Mutants of a minibinder against an Actinomycetes MmcQ/YjbR family DNA-binding protein

Target sequence: MTGWGEQDRRAAEERLRTIVADLPGTSAEESHGHVGFFVRGKRFAWLLVNHHDDGRLAVWVKAPPGEQEALVSSAPEHYFVPPYLGTRGWLGVRLDGEPDWGEITGLLDQGWRLNAGSRLRAELDS

Starting binder: SYANLTPAERQRKFEYFRDLYYEIMGGEAAAAADSPAGAEYGPVRLLTEAEVRRMFEENLRRLAQ

Predicted starting complex, target first:
Amino acid sequence: MTGWGEQDRRAAEERLRTIVADLPGTSAEESHGHVGFFVRGKRFAWLLVNHHDDGRLAVWVKAPPGEQEALVSSAPEHYFVPPYLGTRGWLGVRLDGEPDWGEITGLLDQGWRLNAGSRLRAELDS
Amino acid sequence: SYANLTPAERQRKFEYFRDLYYEIMGGEAAAAADSPAGAEYGPVRLLTEAEVRRMFEENLRRLAQ
């Protein structure tokens, strides 16, 4: 049993929305019970709730080349190769259990930077 | 559980998987087109529905184990 429920899902979504709202130029869109996060119309993160009955509460995050392999190899209990986007280097991050929200904030910042463009990155860095 | 799906339940799960695939990968295809010079992964080739079904069936077999 994963040990998470609707309250955990709601708390994780609230945390993700709060973190992403502090990143310039972002929006969020709910689809099929999942929440996509976008900057300049490009998805960089996606909250997935028990996707395809996998038992996970997770966020998939756009990652730079090589990082997916490194993190999944070193900590497979926390990280995984997500479906669909895994072949493009996206990283699955488990939110069930006791996730490290400091690290997740860093991963979201990183994913955002890959899609944000120089103008928005400069805005955040000022 | 994936072990005892009726045909109707299996079809609904496939349709959910398929629709989500195209939503996600359609977005990634559009994003990749904006960054052709810097894209390490190249342009996105969207799978046909038949290829998506094969992927769905493979994932279903893994989950049934």

All structures and outcomes here were computed, and none was confirmed by experiment.

The first binder mutant had methionine in place of Ile24, aspartate in place of Glu28 and arginine in place of Tyr41. It scored far below the starting design, which remained the reference, the base for further swaps. Ile24 had sat among the target's hydrophobic Trp46, Trp60, Tyr84 and Leu85, while Glu28 and Tyr41 met target Arg88. A shorter acid and a new positive charge may have suited that arginine poorly, but the mutant could not be placed reliably.

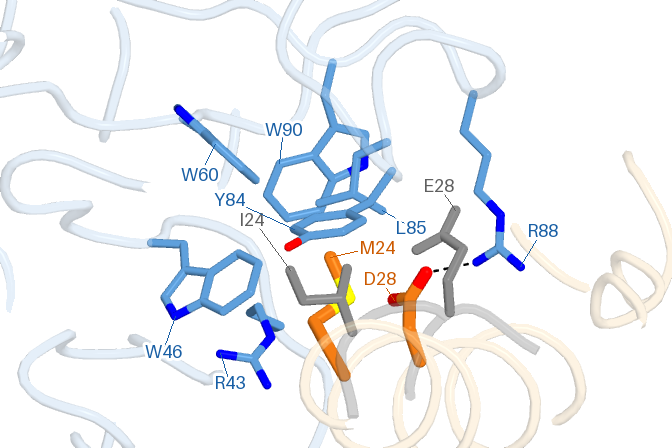
Methionine in place of Ile24 and aspartate in place of Glu28 (old side chains gray, new orange), with target Trp46, Tyr84 and Arg88 in blue. Each close-up shows one of several predicted models, with close polar atoms joined by dashes; only those that persist from model to model count as bonds in the text.

With tyrosine in place of Met25, aspartate in place of Ala31 and phenylalanine in place of Tyr41, predicted affinity decreased sharply. The original residues had touched target Tyr84 and Leu85, Lys42, and the Arg88 region, respectively. No dependable complex emerged to show which swap mattered.

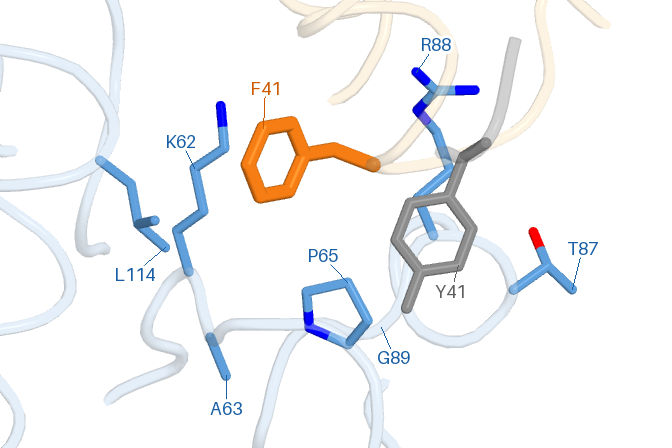
Phenylalanine in place of Tyr41, overlaid on the reference pose near target Pro65, Arg88 and Gly89.

Threonine in place of Lys13, leucine in place of Met25 and phenylalanine in place of Tyr41 ranked far lower. Threonine could not keep the lysine's salt bridge to target Asp53, a possible cost, though the mutant's geometry was uncertain.

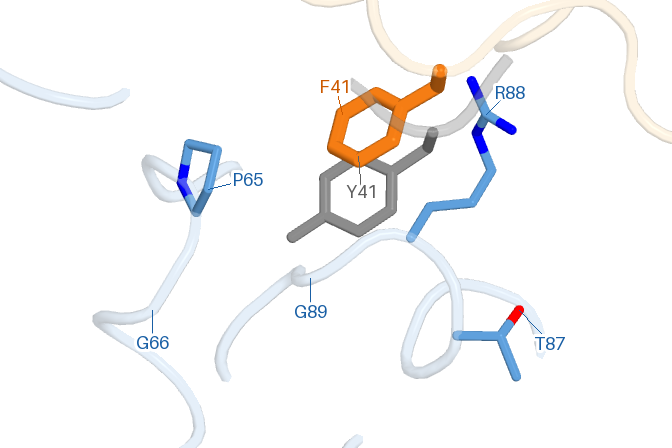
Phenylalanine in place of Tyr41, superimposed on the reference beside target Pro65, Thr87 and Arg88.

A mutant with methionine in place of Ile24, glutamate in place of Ala33 and alanine in place of Val44 was predicted to bind worse. Its placement was unresolved. Flexible methionine may have fitted the hydrophobic patch less well, and alanine offered less surface where Val44 had leaned on target Arg88.

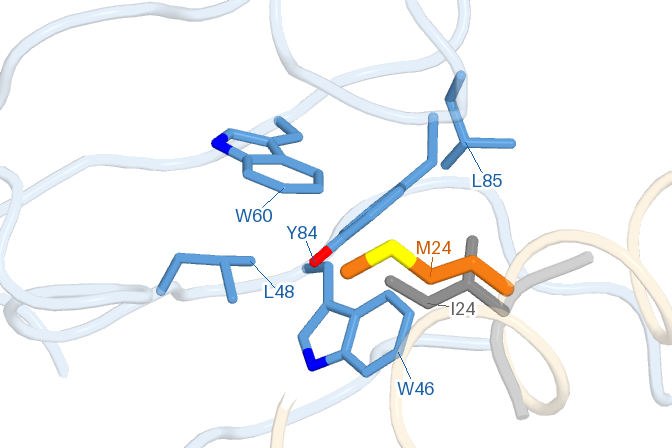
Methionine in place of Ile24 among target Trp46, Trp60, Tyr84 and Leu85.

Arginine in place of Lys13, valine in place of Ile24 and glutamate in place of Ala33 scored above the reference, and all three were carried forward. Arg13 kept the salt bridge to target Asp53 and also packed against it, while Glu33 made no steady contact. The smaller Val24 touched target Arg43 instead of Trp60, retaining Trp46, Tyr84 and Leu85. Binder Leu20 now reached target Tyr84, suggesting that the first helix had settled more snugly.

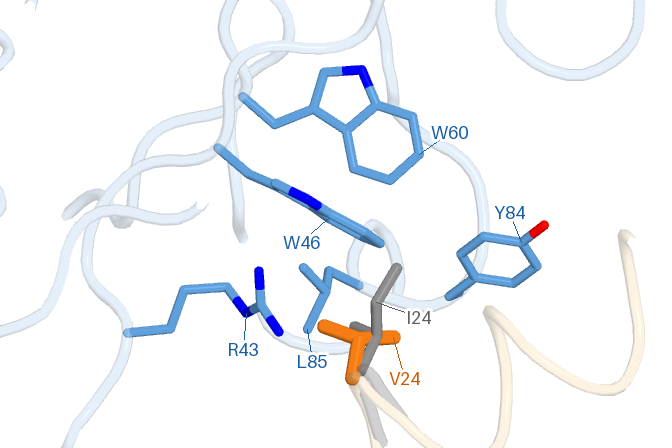
Valine in place of Ile24 with target Arg43, Trp46, Trp60, Tyr84 and Leu85.

Histidine in place of Phe17, glutamine in place of Pro43 and aspartate in place of Val44 ranked far lower and gave no trustworthy pose. Phe17 had rested on target His52 and Tyr84, and Val44 on Arg88, which Pro43 only grazed. The polar replacements probably gave up useful packing.

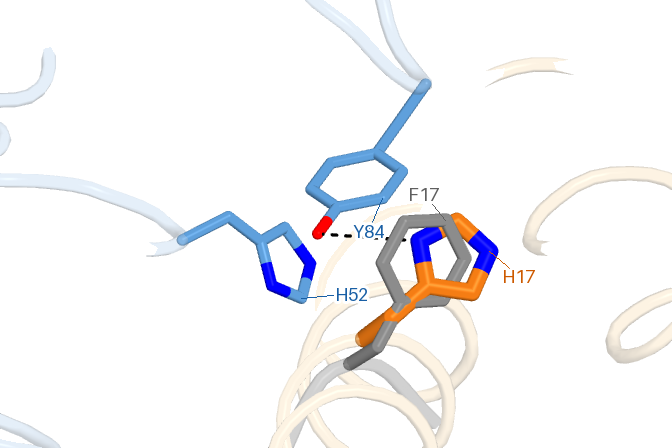
Histidine in place of Phe17 beside target His52 and Tyr84.

With histidine in place of Tyr2, tryptophan in place of Phe17 and aspartate in place of Ser35, predicted affinity increased, and this mutant became the reference. The larger ring of Trp17 kept target His52 and Tyr84 and reached His51 and Pro83, and the residue gained a backbone hydrogen bond with Tyr84. Asp35 paired with target Lys62 and neighboring Asp34 with target Arg40, although Glu28 lost its salt bridge to target Arg88. Position 2 had no steady contact before or after. Broader aromatic packing and the new charge pairs could both have helped.

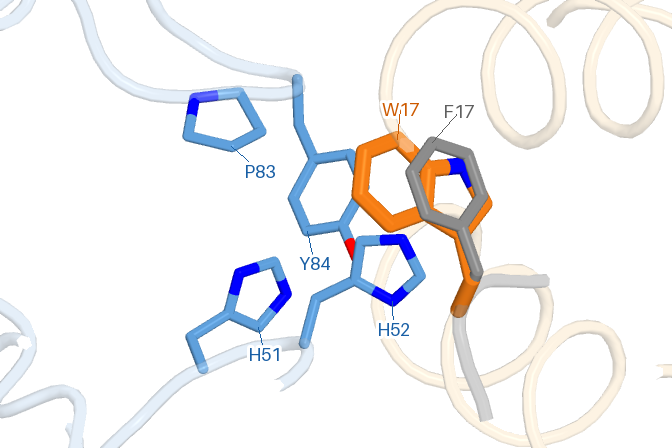
Tryptophan in place of Phe17 with target His51, His52, Pro83 and Tyr84.

Asparagine in place of Arg13, tyrosine in place of Leu20 and histidine in place of Asp35 scored far below the reference. The binding mode was uncertain. Tyrosine may have crowded the leucine's site among target His32, His34, Trp46 and Tyr84, and the acid facing target Lys62 was gone.

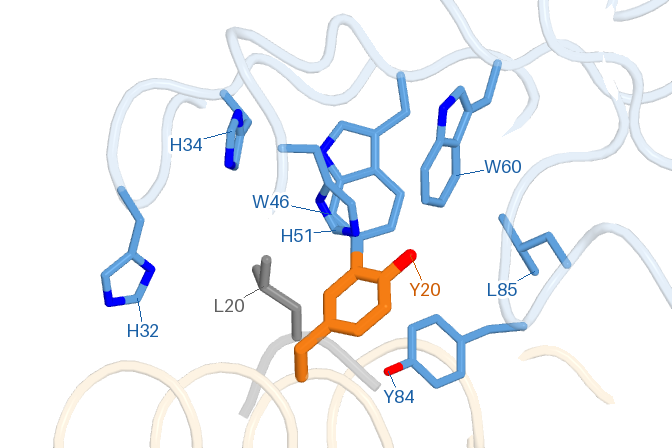
Tyrosine in place of Leu20 near target His32, His34, Trp46 and Tyr84.

The mutant with glutamate in place of Pro36, isoleucine in place of Ala37 and serine in place of Asn59 was predicted to bind better and took over as the reference. In the second helix, Glu36 gained contact with target Pro65, and Ile37 lay against target Lys62 where alanine had touched Leu114. In the third, Ser59 hydrogen-bonded to target His52, which asparagine had only brushed. These gains apparently outweighed the lost salt bridges of binder Asp34 and Asp35.

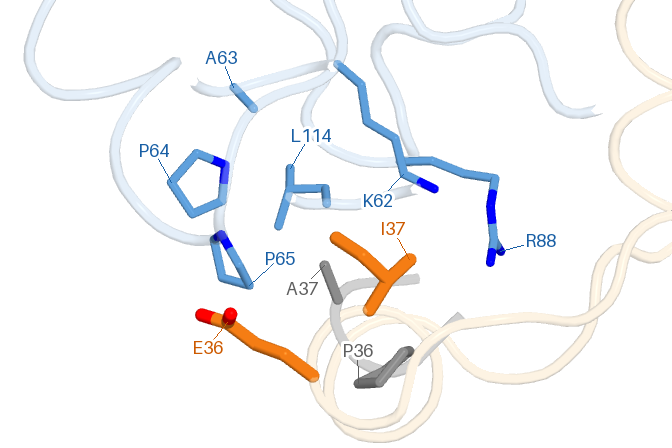
Isoleucine in place of Ala37 and glutamate in place of Pro36 near target Lys62, Pro65 and Leu114.

Methionine in place of Leu20, glutamate in place of Val24 and phenylalanine in place of Glu28 ranked far lower. Glu24 bonded to target Ser31 and Arg43, and Phe28 met target Arg43, Leu85 and Trp90. However, positions 20 and 24 both left target Tyr84, and binder Tyr16 lost its hydrogen bond to target His34. The new polar contacts seemingly could not repay the disrupted central packing.

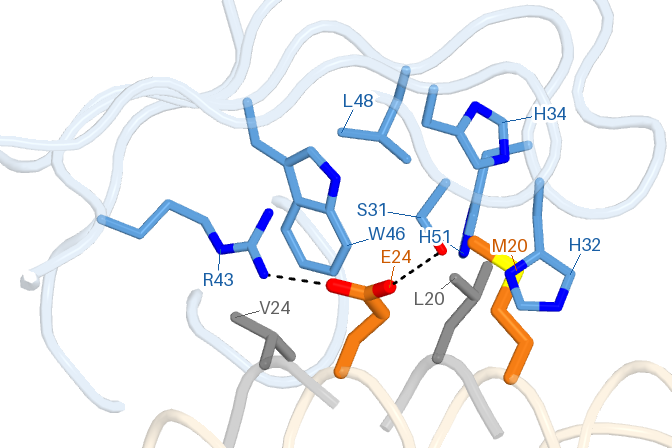
Glutamate in place of Val24 and methionine in place of Leu20 with target Ser31, His32, Arg43 and Trp46.

With histidine in place of Arg13, asparagine in place of Trp17 and tryptophan in place of Met25, predicted affinity decreased steeply. No reliable pose was found, but small, polar asparagine was unlikely to cover target His51, His52, Pro83 and Tyr84 as tryptophan had.

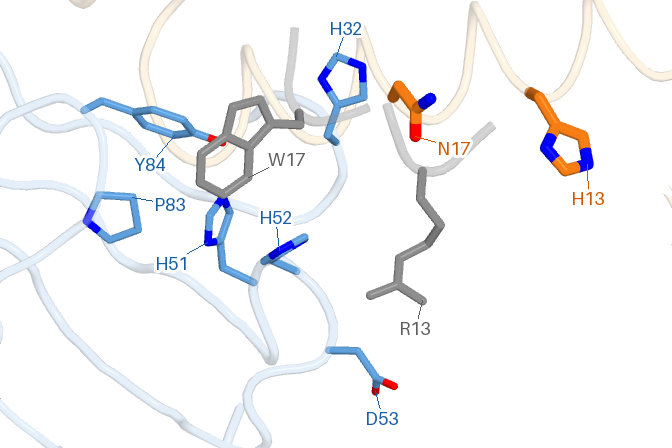
Asparagine in place of Trp17 and histidine in place of Arg13, overlaid on the reference near target His52, Asp53 and Tyr84.

Lysine in place of Arg13, tyrosine in place of Trp17 and isoleucine in place of Val24 scored far below the reference. Lys13 paired with target Asp53 instead of bonding to the His52 backbone, and Tyr17 fell short of target His51 and Pro83. Ile24 kept valine's partners, yet binder Leu20 lost target Tyr84, so the central packing may have loosened.

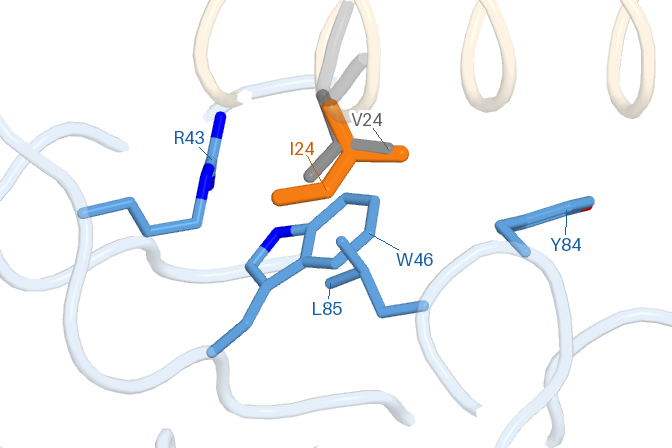
Isoleucine in place of Val24 beside target Arg43, Trp46, Tyr84 and Leu85.

A mutant carrying tyrosine in place of His2, isoleucine in place of Val24 and alanine in place of Glu40 was predicted to bind far worse. His2 had by now formed a hydrogen bond to target Asp53, which Tyr2 lacked. Target Arg43 lost both its contact with position 24 and its salt bridge to binder Glu23, while Ala40 still touched target Pro65. Any of those losses might have contributed.

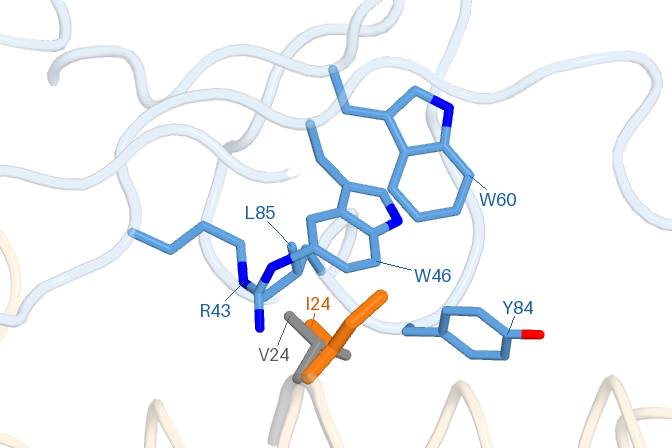
Isoleucine in place of Val24 near target Arg43, Trp46 and Trp60.

Tyrosine in place of His2, leucine in place of Tyr21 and tyrosine in place of Met25 ranked far lower. Binder Tyr21 and Met25 had both flanked target Tyr84, and reshaping them may have spoiled that fit, though the complex was too uncertain to tell.

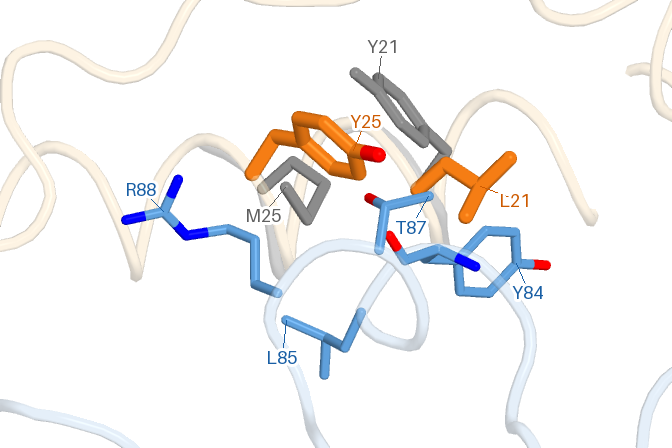
Tyrosine in place of Met25 and leucine in place of Tyr21, laid onto the reference pose by target Tyr84 and Leu85.

Tyrosine in place of His2, phenylalanine in place of Trp17 and isoleucine in place of Val24 restored three starting residues, and predicted affinity decreased greatly. Tyr2 kept the bond to target Asp53 this time, but Phe17 missed target His51, Pro83 and the backbone bond with Tyr84. Ile24 shifted from target Arg43 back to Trp60, and binder Leu20 left Tyr84. This pointed to positions 17 and 24 without separating them.

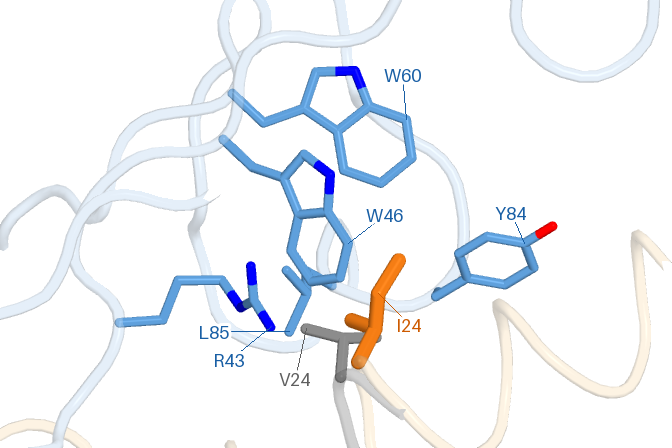
Isoleucine in place of Val24 among target Trp46, Trp60, Tyr84 and Leu85.

Leucine in place of Met25, aspartate in place of Glu33 and alanine in place of Tyr41 scored far below the reference, with no credible pose. In the reference, Glu33 had acquired a salt bridge to target Arg88, and Tyr41 lay along target Thr87 to Gly89. Shortening both probably weakened the hold on that loop.

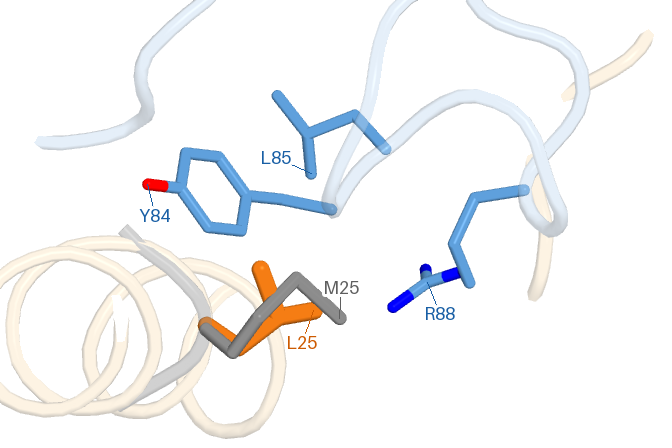
Leucine in place of Met25 near target Tyr84, Leu85 and Arg88.

With lysine in place of Arg13 and phenylalanine in place of both Tyr16 and Leu20, the binder was predicted to bind much worse. Lacking a hydroxyl, Phe16 lost the hydrogen bond to target His34. Phe20 reached target Leu48 and Trp60, but its bulk may have displaced the helix, since binder Trp17 lost target Pro83 and the backbone bond with Tyr84.

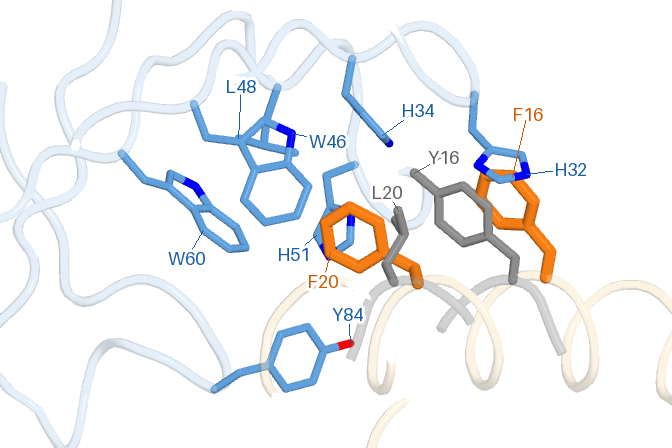
Phenylalanine in place of Leu20 and Tyr16 with target His32, His34, Trp46 and Trp60.

Histidine in place of Arg13, leucine in place of Trp17 and leucine in place of Glu40 ranked lower. His13 only skimmed target Asp53, Leu17 kept just His52 of tryptophan's target partners, and Leu40 still met target Pro65. The contacts did not explain why this drop was milder than in other mutants replacing Trp17.

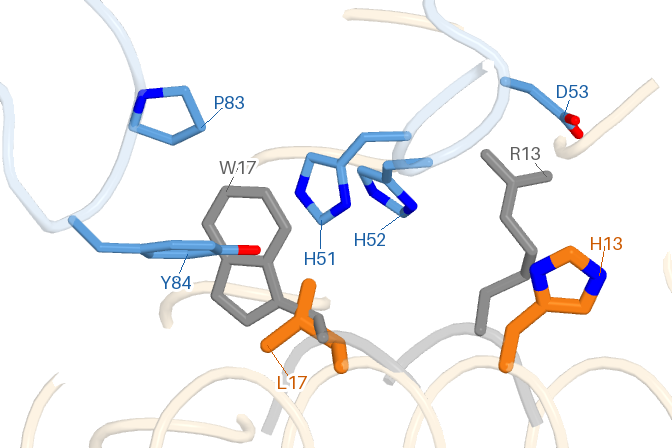
Leucine in place of Trp17 and histidine in place of Arg13 near target His52, Asp53 and Tyr84.

The best design was the ninth mutant, which scored far above the start and carried His2, Arg13, Trp17, Val24, Glu33, Asp35, Glu36, Ile37 and Ser59.

Final binder: SHANLTPAERQRRFEYWRDLYYEVMGGEAAAAEDDEIGAEYGPVRLLTEAEVRRMFEESLRRLAQ

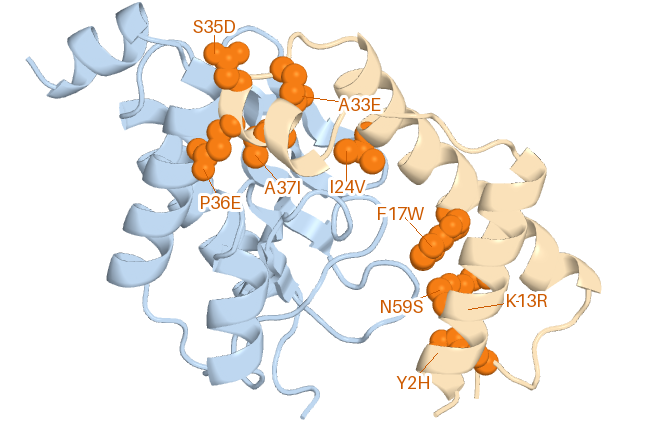
The final complex, with the target pale blue, the binder pale orange and side chains that differ from the start as orange spheres.

Because swaps always came in groups, preferences at single positions are inferences. The predictions favored a first helix fitted against target Trp46, Tyr84 and Leu85, with tryptophan at 17, leucine at 20, compact valine at 24, and Tyr21 and Met25 retained. Around this center they favored polar partners: binder Tyr16 for target His34, Glu23 for Arg43, Arg13 and Ser59 for His52, and His2 for Asp53. Binder Glu33, Tyr41 and Val44 held the target's Arg88 loop, while Glu36 and Ile37 covered target Pro65 and Lys62. The predictions disfavored mutants with smaller residues at 17, aromatics at 20, larger or charged residues at 24, or replacements for Met25 or Tyr41, and extra salt bridges did not rescue those that lost central packing.